# Designing a minibinder against an Actinomyces TetR family regulator

The site on this TetR family transcriptional regulator from Actinomyces poses a mixed chemical problem. Its helices present aromatic and aliphatic side chains alongside several arginines, so a binder has to cover nonpolar surface while accommodating charge. All structures and outcomes here are computed: statements about binding rest on evaluating predicted interfaces, with nothing measured.

Target sequence: MERDEIIESIVSEYDLEAGFIGQLRMRRFDRAGARRISDAIRRISPEGDVFDIRMARHLYAIPILAYWQRERLPSGEQCDLDEFVDRLFEVCVHALGAP

Starting 94-residue helical minibinder: QNKDEAFEALVEDAKDLFGDEGEPVAEIIMSIIEKVYDKAFSGPDSKLTDKDYKKLEKELDKKLKEKGVKNPKAKRKLKNDLKFHFRALQKATQ

Here is the predicted structure of the unmutated complex.
Amino acid sequence: MERDEIIESIVSEYDLEAGFIGQLRMRRFDRAGARRISDAIRRISPEGDVFDIRMARHLYAIPILAYWQRERLPSGEQCDLDEFVDRLFEVCVHALGAP
Amino acid sequence: QNKDEAFEALVEDAKDLFGDEGEPVAEIIMSIIEKVYDKAFSGPDSKLTDKDYKKLEKELDKKLKEKGVKNPKAKRKLKNDLKFHFRALQKATQ
Repeated sequence: MERDEIIESIVSEYDLEAGFIGQLRMRRFDRAGARRISDAIRRISPEGDVFDIRMARHLYAIPILAYWQRERLPSGEQCDLDEFVDRLFEVCVHALGAP
Repeated sequence: QNKDEAFEALVEDAKDLFGDEGEPVAEIIMSIIEKVYDKAFSGPDSKLTDKDYKKLEKELDKKLKEKGVKNPKAKRKLKNDLKFHFRALQKATQ
């Protein structure tokens, strides 16, 4: 369960057909994809592990990519996206080792 | 050009949303957001202050001019991105 596996899981979400980010581009909020991303980020160890710059850049980029698509989603899914992004920040803060 | 998948995803979406200015837009937002995170996690007592926000907002404006980003939608989106990320991290780290 290495950092490379976590990064590969996140990168798969950029796929236009199967990925969460790709589905946002298609104006769809993929709930299962949101869970996959959150679960992948939760696997990042905040203790003692060297912070991987590739991992950090994904953590920075995902909320931006998601939020850029917000206004194109149906109104009901905009709320779902807002909840996902809020939760994502909580998970990212934990992963980055905030006390 | 680096083969960073996160940056490439940002460039792809920025080109779709903002056209020819997409790559500079992606460069600017990634750089600015990295600075927010770096400040937030620079030490155990580090805090994101309103003064920090104003400094980064000015830096964002400077980078937009330097890179020649003229699209008003792109400028508005990036200012909103900075505000959103800064305030979320400010809240979450305090």

Each candidate carries one or more replacements in the binder and is compared with the parent sequence, the best design up to that point.

## Candidate 1: D13E

D13E, in binder helix 1, gives a predicted gain. The aspartate forms a salt bridge with target R25 and touches target L65 and W68. Glutamate stays against these residues, without the salt bridge, and reaches target Q69 to make a hydrogen bond. The extra methylene plausibly provides the reach for this polar partner. This candidate becomes the parent sequence.

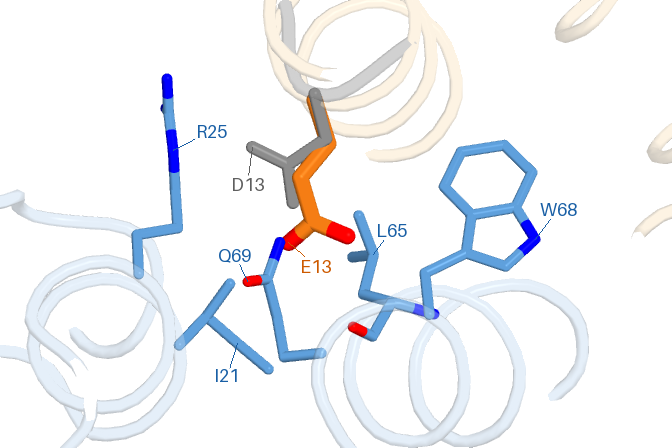
D13E, with the old side chain in gray, the new one in orange, and target I21, R25, L65, W68 and Q69 in blue. Here and below, any dashes link polar atoms that lie close in one sampled model; the description keeps to bonds found in a majority of the models.

## Candidate 2: L89V

With L89V, in binder helix 4, computed binding goes up. Leucine and the shorter valine both rest against target F89, so the contacts offer no clear explanation. Elsewhere, binder D16 switches its salt bridge from target R72 to R25. L89V is carried forward.

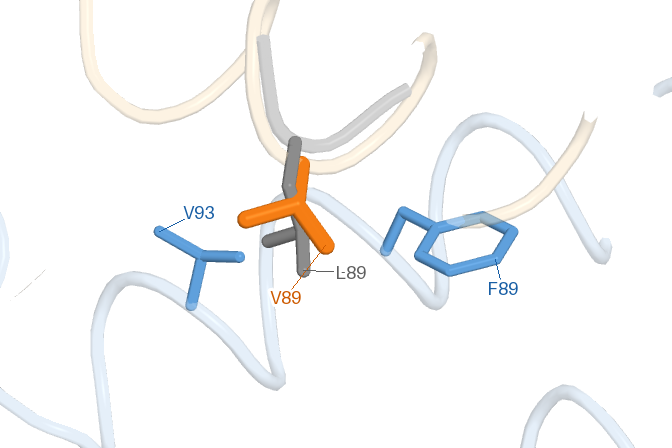
L89V beside target F89 and V93.

## Candidate 3: F7Y, D16E, I33A

Together, F7Y, D16E and I33A are expected to enhance affinity. In binder helix 1, position 7 only grazes target R57 with either ring, while E16 pairs with both target R25 and R72, where aspartate pairs with R25 alone. In helix 2, alanine keeps only a faint contact with target Y60 and I64, giving up isoleucine's packing against I64. Binder H85 also gains a hydrogen bond to target Y67. No single replacement can be credited, and all three enter the parent sequence.

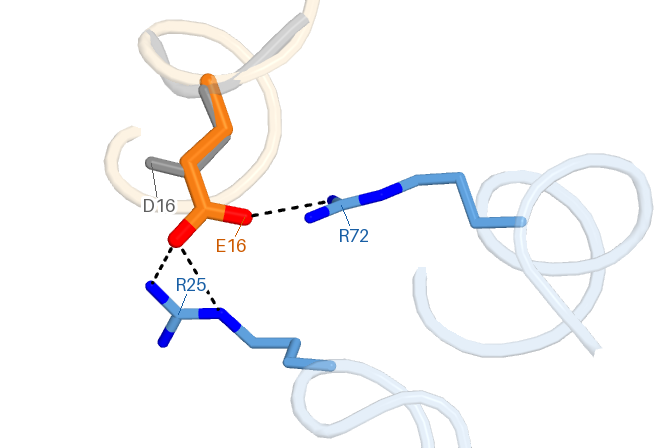
D16E with target R25 and R72.

## Candidate 4: E5I, A6S, D81M

Combining E5I, A6S and D81M produces a large predicted loss. In binder helix 1, I5 adds contact with target Y14 but forfeits the salt bridge to target R54, and S6 hydrogen-bonds to target Y14 and H58. In helix 4, M81 touches target I64 and Y67 but lacks aspartate's hydrogen bond to target W68. The lost polar pairings may outweigh the new contacts, though their effects cannot be separated. The parent sequence stays.

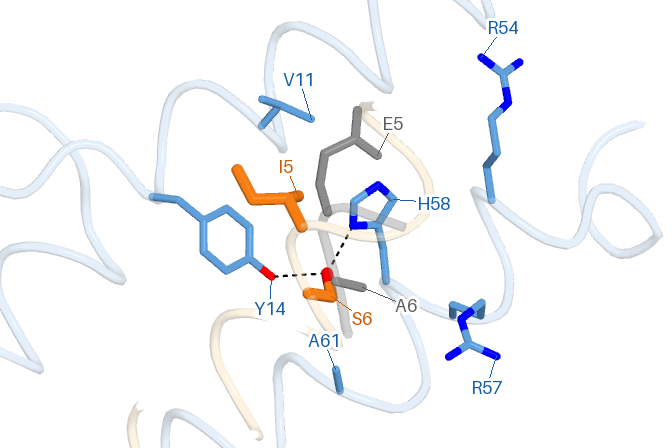
A6S and E5I among target V11, Y14, R54, R57, H58 and A61.

## Candidate 5: A14V

Computed binding goes down sharply with A14V, in binder helix 1. Both side chains touch target W68, but with valine present, binder V25 loses that tryptophan and binder L10 loses target I64. A branched side chain probably crowds a space that alanine fits, disturbing its neighbors. Alanine is retained.

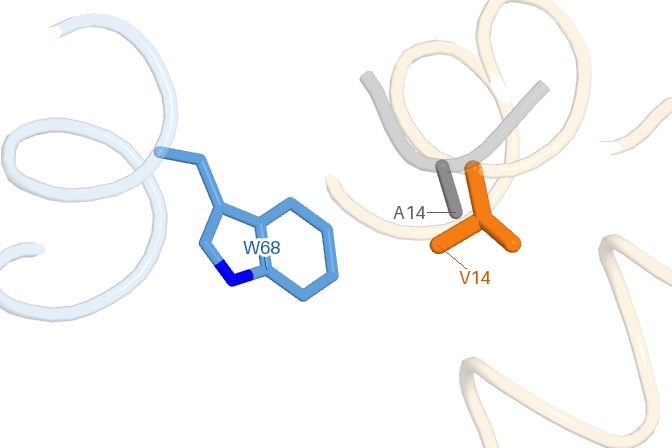
A14V against target W68.

## Candidate 6: D81L

D81L, in binder helix 4, is expected to reduce affinity. Leucine lies against target I64, Y67 and W68, but cannot accept the hydrogen bond that W68 donates to aspartate. With this position changed alone, the result suggests that the polar bond is worth more than added nonpolar contact, in keeping with candidate 4. D81 stays.

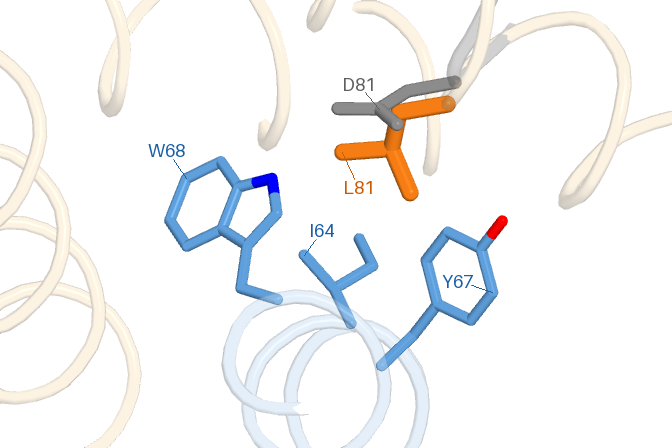
D81L with target I64, Y67 and W68.

## Candidate 7: Y37Q

A large predicted loss follows Y37Q, in binder helix 2. Tyrosine spans target Y60 and L96, whereas glutamine keeps only Y60. A flexible, polar amide is probably a poor substitute for a broad ring over this hydrophobic patch. The parent sequence keeps its tyrosine.

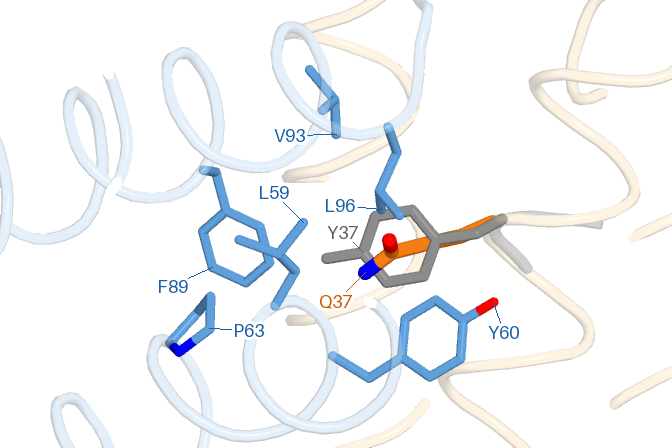
Y37Q near target L59, Y60, P63, F89, V93 and L96.

## Candidate 8: L10V

L10V, in binder helix 1, is expected to reduce affinity greatly. Leucine nestles among target I64, L65 and W68. Valine keeps L65 and W68 and touches target A61, but no longer reaches I64, and binder F18 comes away from target W68. The shorter, branched shape seems to fit this central position poorly, and it is dropped.

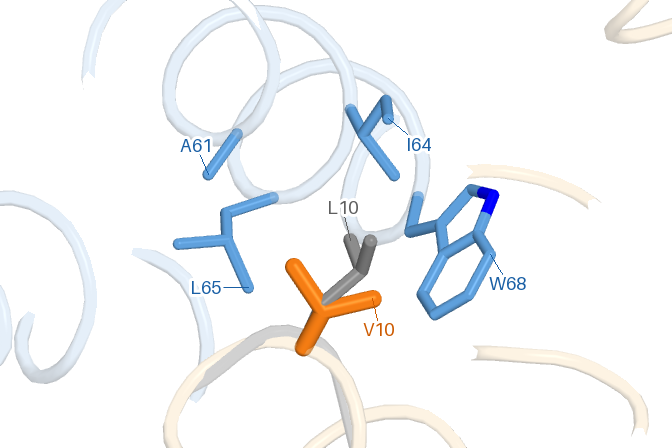
L10V among target A61, I64, L65 and W68.

## Candidate 9: L10M

For L10M, computed binding goes down steeply. Methionine keeps all of leucine's partners and adds target A61, so its own contacts do not explain the result. Nearby, binder V25 loses target W68 and binder E13 loses packing against target Q69. Taken with valine, this suggests that leucine's particular shape matters beyond its hydrophobicity. L10 remains.

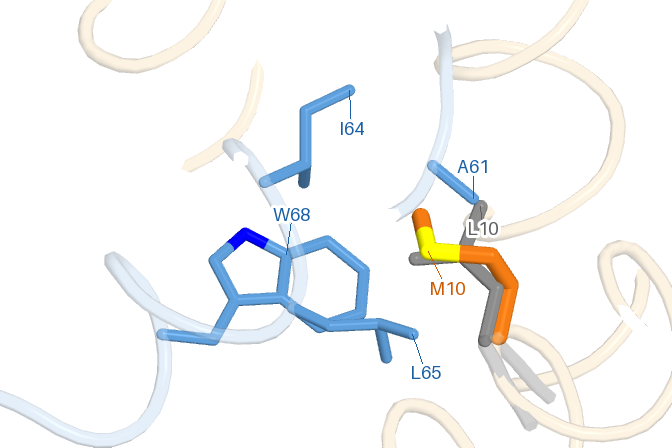
L10M with target A61, I64, L65 and W68.

## Candidate 10: E13Y

The replacement E13Y, in binder helix 1, brings a large predicted loss. Tyrosine keeps glutamate's neighbors and hydrogen-bonds to the backbone of target I21, but the hydrogen bond to target Q69 disappears. Binder F18 and V25 also separate from target W68. The ring may be too bulky here, and it removes a negative charge beside target R25. Glutamate is kept.

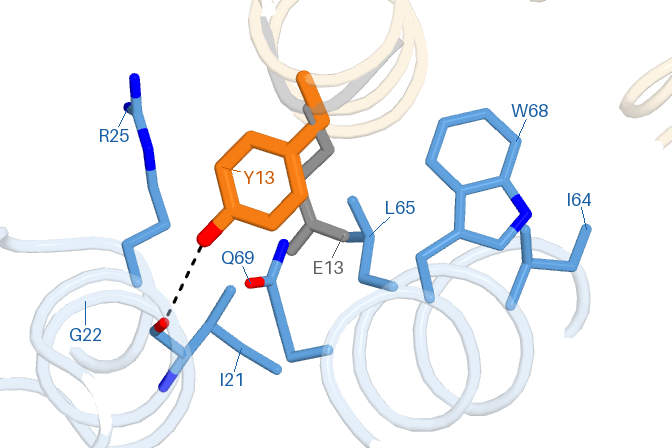
E13Y surrounded by target I21, R25, L65, W68 and Q69.

## Candidate 11: V25F, D81M, A88L

With V25F, D81M and A88L, computed binding goes down. F25, in binder helix 2, still touches target W68. In helix 4, M81 trades target Y67 and the W68 hydrogen bond for target I64, while L88 extends beyond target F89 to C92, V93 and L96. The binder shifts on the target, and its L10 and A14 lose target W68. Added bulk may displace it, but no one replacement can be blamed. None is adopted.

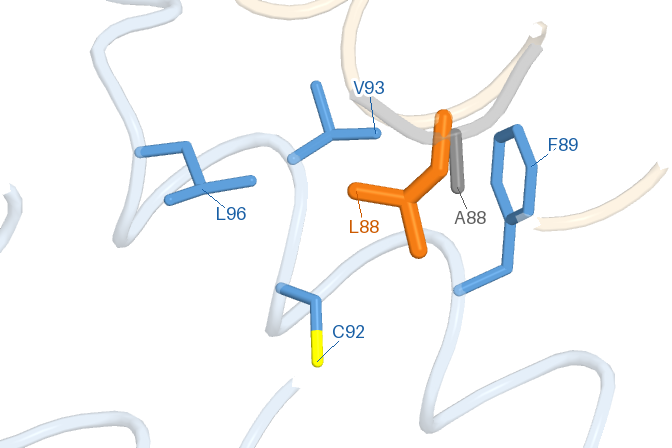
A88L with target F89, C92, V93 and L96, the old binder superimposed on the new pose.

## Candidate 12: E5S, A6E, F18S

The set E5S, A6E and F18S, all in binder helix 1, is expected to reduce affinity substantially. S5 gains target Y14 but loses the salt bridge to target R54. E6 forms a salt bridge with target R57, while binder D4 loses packing against that arginine. S18 has no consistent target contact, whereas phenylalanine meets target W68. Uncovering the tryptophan is one plausible cost among several. The parent sequence is unchanged.

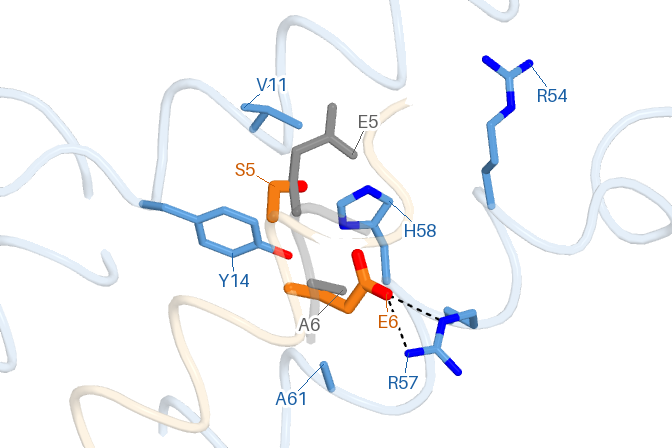
A6E and E5S near target V11, Y14, R54, R57, H58 and A61.

## Candidate 13: L17Y

L17Y, in binder helix 1, results in a large predicted loss. Tyrosine preserves leucine's contact with target W68 and adds hydrogen bonds to the W68 backbone and to target E71. However, binder F18 loses target W68, and binder D81 loses target Y67. The larger ring may unsettle the surrounding packing by more than its new bonds repay. Leucine stays.

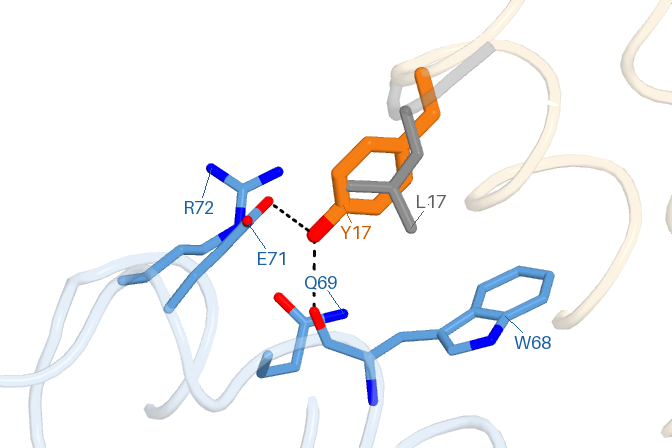
L17Y beside target W68, Q69, E71 and R72.

## Candidate 14: E16D

Computed binding is essentially unchanged by E16D, in binder helix 1. Aspartate makes the same salt bridges to target R25 and R72 as glutamate. Either acid length appears adequate, which hints that the predicted gain in candidate 3 owes more to its other replacements. The parent sequence keeps E16.

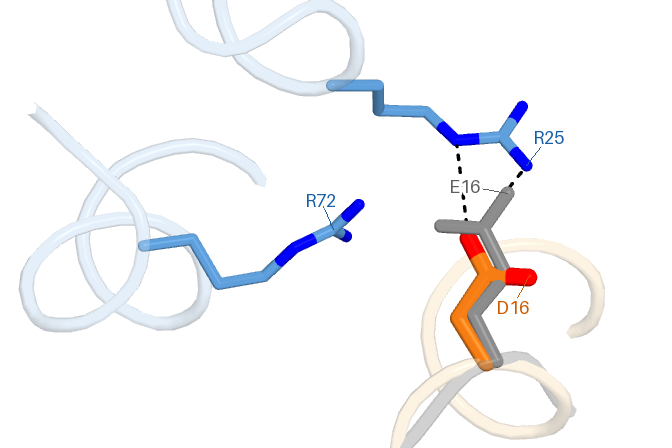
E16D with target R25 and R72.

## Candidate 15: E5I, Y7I, M30L

E5I, Y7I and M30L together yield a predicted loss. In binder helix 1, I5 again exchanges the target R54 salt bridge for contact with target Y14, and I7 meets target R57 more fully than tyrosine does. In helix 2, L30 keeps target Y60 and A61 but loses methionine's contact with R57. Binder E16 also loses its salt bridge to target R25. The missing charge pairs may contribute, though no replacement is isolated. The set is discarded.

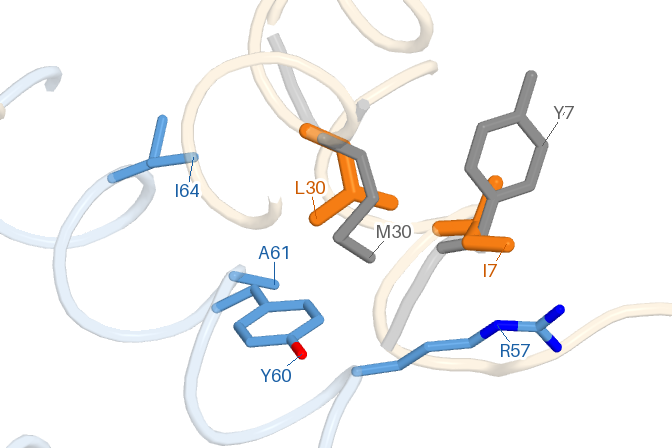
M30L and Y7I near target R57, Y60, A61 and I64.

## Candidate 16: E13Y, E34Y, F84W

Under E13Y, E34Y and F84W, computed binding goes down markedly. Binder Y13 lacks glutamate's contact with target R25 and its hydrogen bond to target Q69. In helix 2, Y34 touches target Y60 just as glutamate does. In helix 4, W84 adds target P63 and I64 to phenylalanine's partners, yet binder L17, F18 and V25 all lose target W68. Since E13Y alone gives a large predicted loss, the other replacements cannot be judged here. The parent sequence stands.

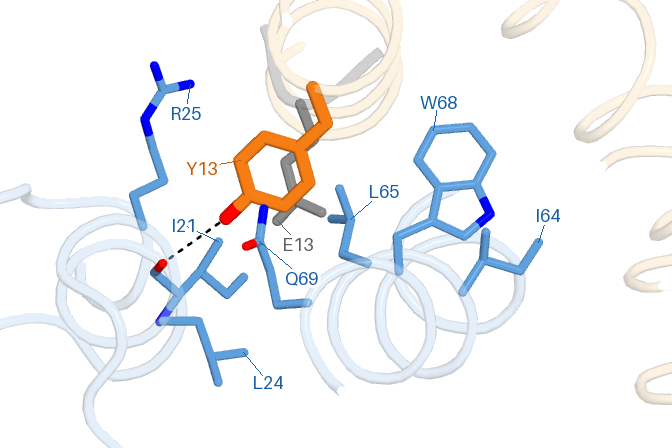
E13Y among target I21, L24, R25, I64, L65, W68 and Q69.

## What the predictions favor

The best design is candidate 3, carrying F7Y, D13E, D16E, I33A and L89V. It shows a large predicted gain over the start, and its interface is modelled with confidence.

Final sequence: QNKDEAYEALVEEAKELFGDEGEPVAEIIMSIAEKVYDKAFSGPDSKLTDKDYKKLEKELDKKLKEKGVKNPKAKRKLKNDLKFHFRAVQKATQ

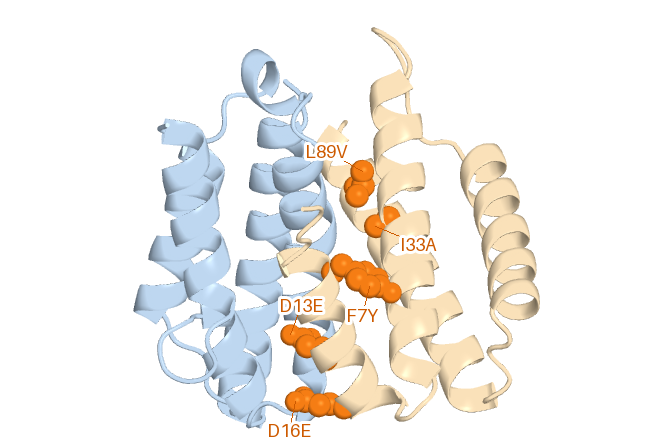
The whole final complex, with the target in pale blue, the binder in pale orange, and side chains that differ from the start as orange spheres.

The predictions favor a close-fitting nonpolar cluster around target W68, formed by binder L10, A14, L17, F18, V25 and I29. Leucine suits positions 10 and 17, and alanine suits position 14. A second hydrophobic region, spanning target Y60, F89, V93 and L96, is covered by binder Y37, F41, F84 and V89. There, tyrosine is preferred to glutamine at 37, and valine to leucine at 89.

Around these regions, the models favor acids on the binder: glutamate at 13 to reach target Q69, aspartate at 81 to hydrogen-bond with target W68, and either acid at 16 for target R25 and R72. Binder E5, paired with target R54, may also help, although it is only ever replaced alongside other residues.

The changes to avoid, on these predictions, are crowding the cluster around target W68, reshaping binder L10, removing the ring at binder position 37, and trading the acids at binder positions 13 and 81 for aromatic or aliphatic bulk. Additional contacts often accompany a predicted loss when established ones give way.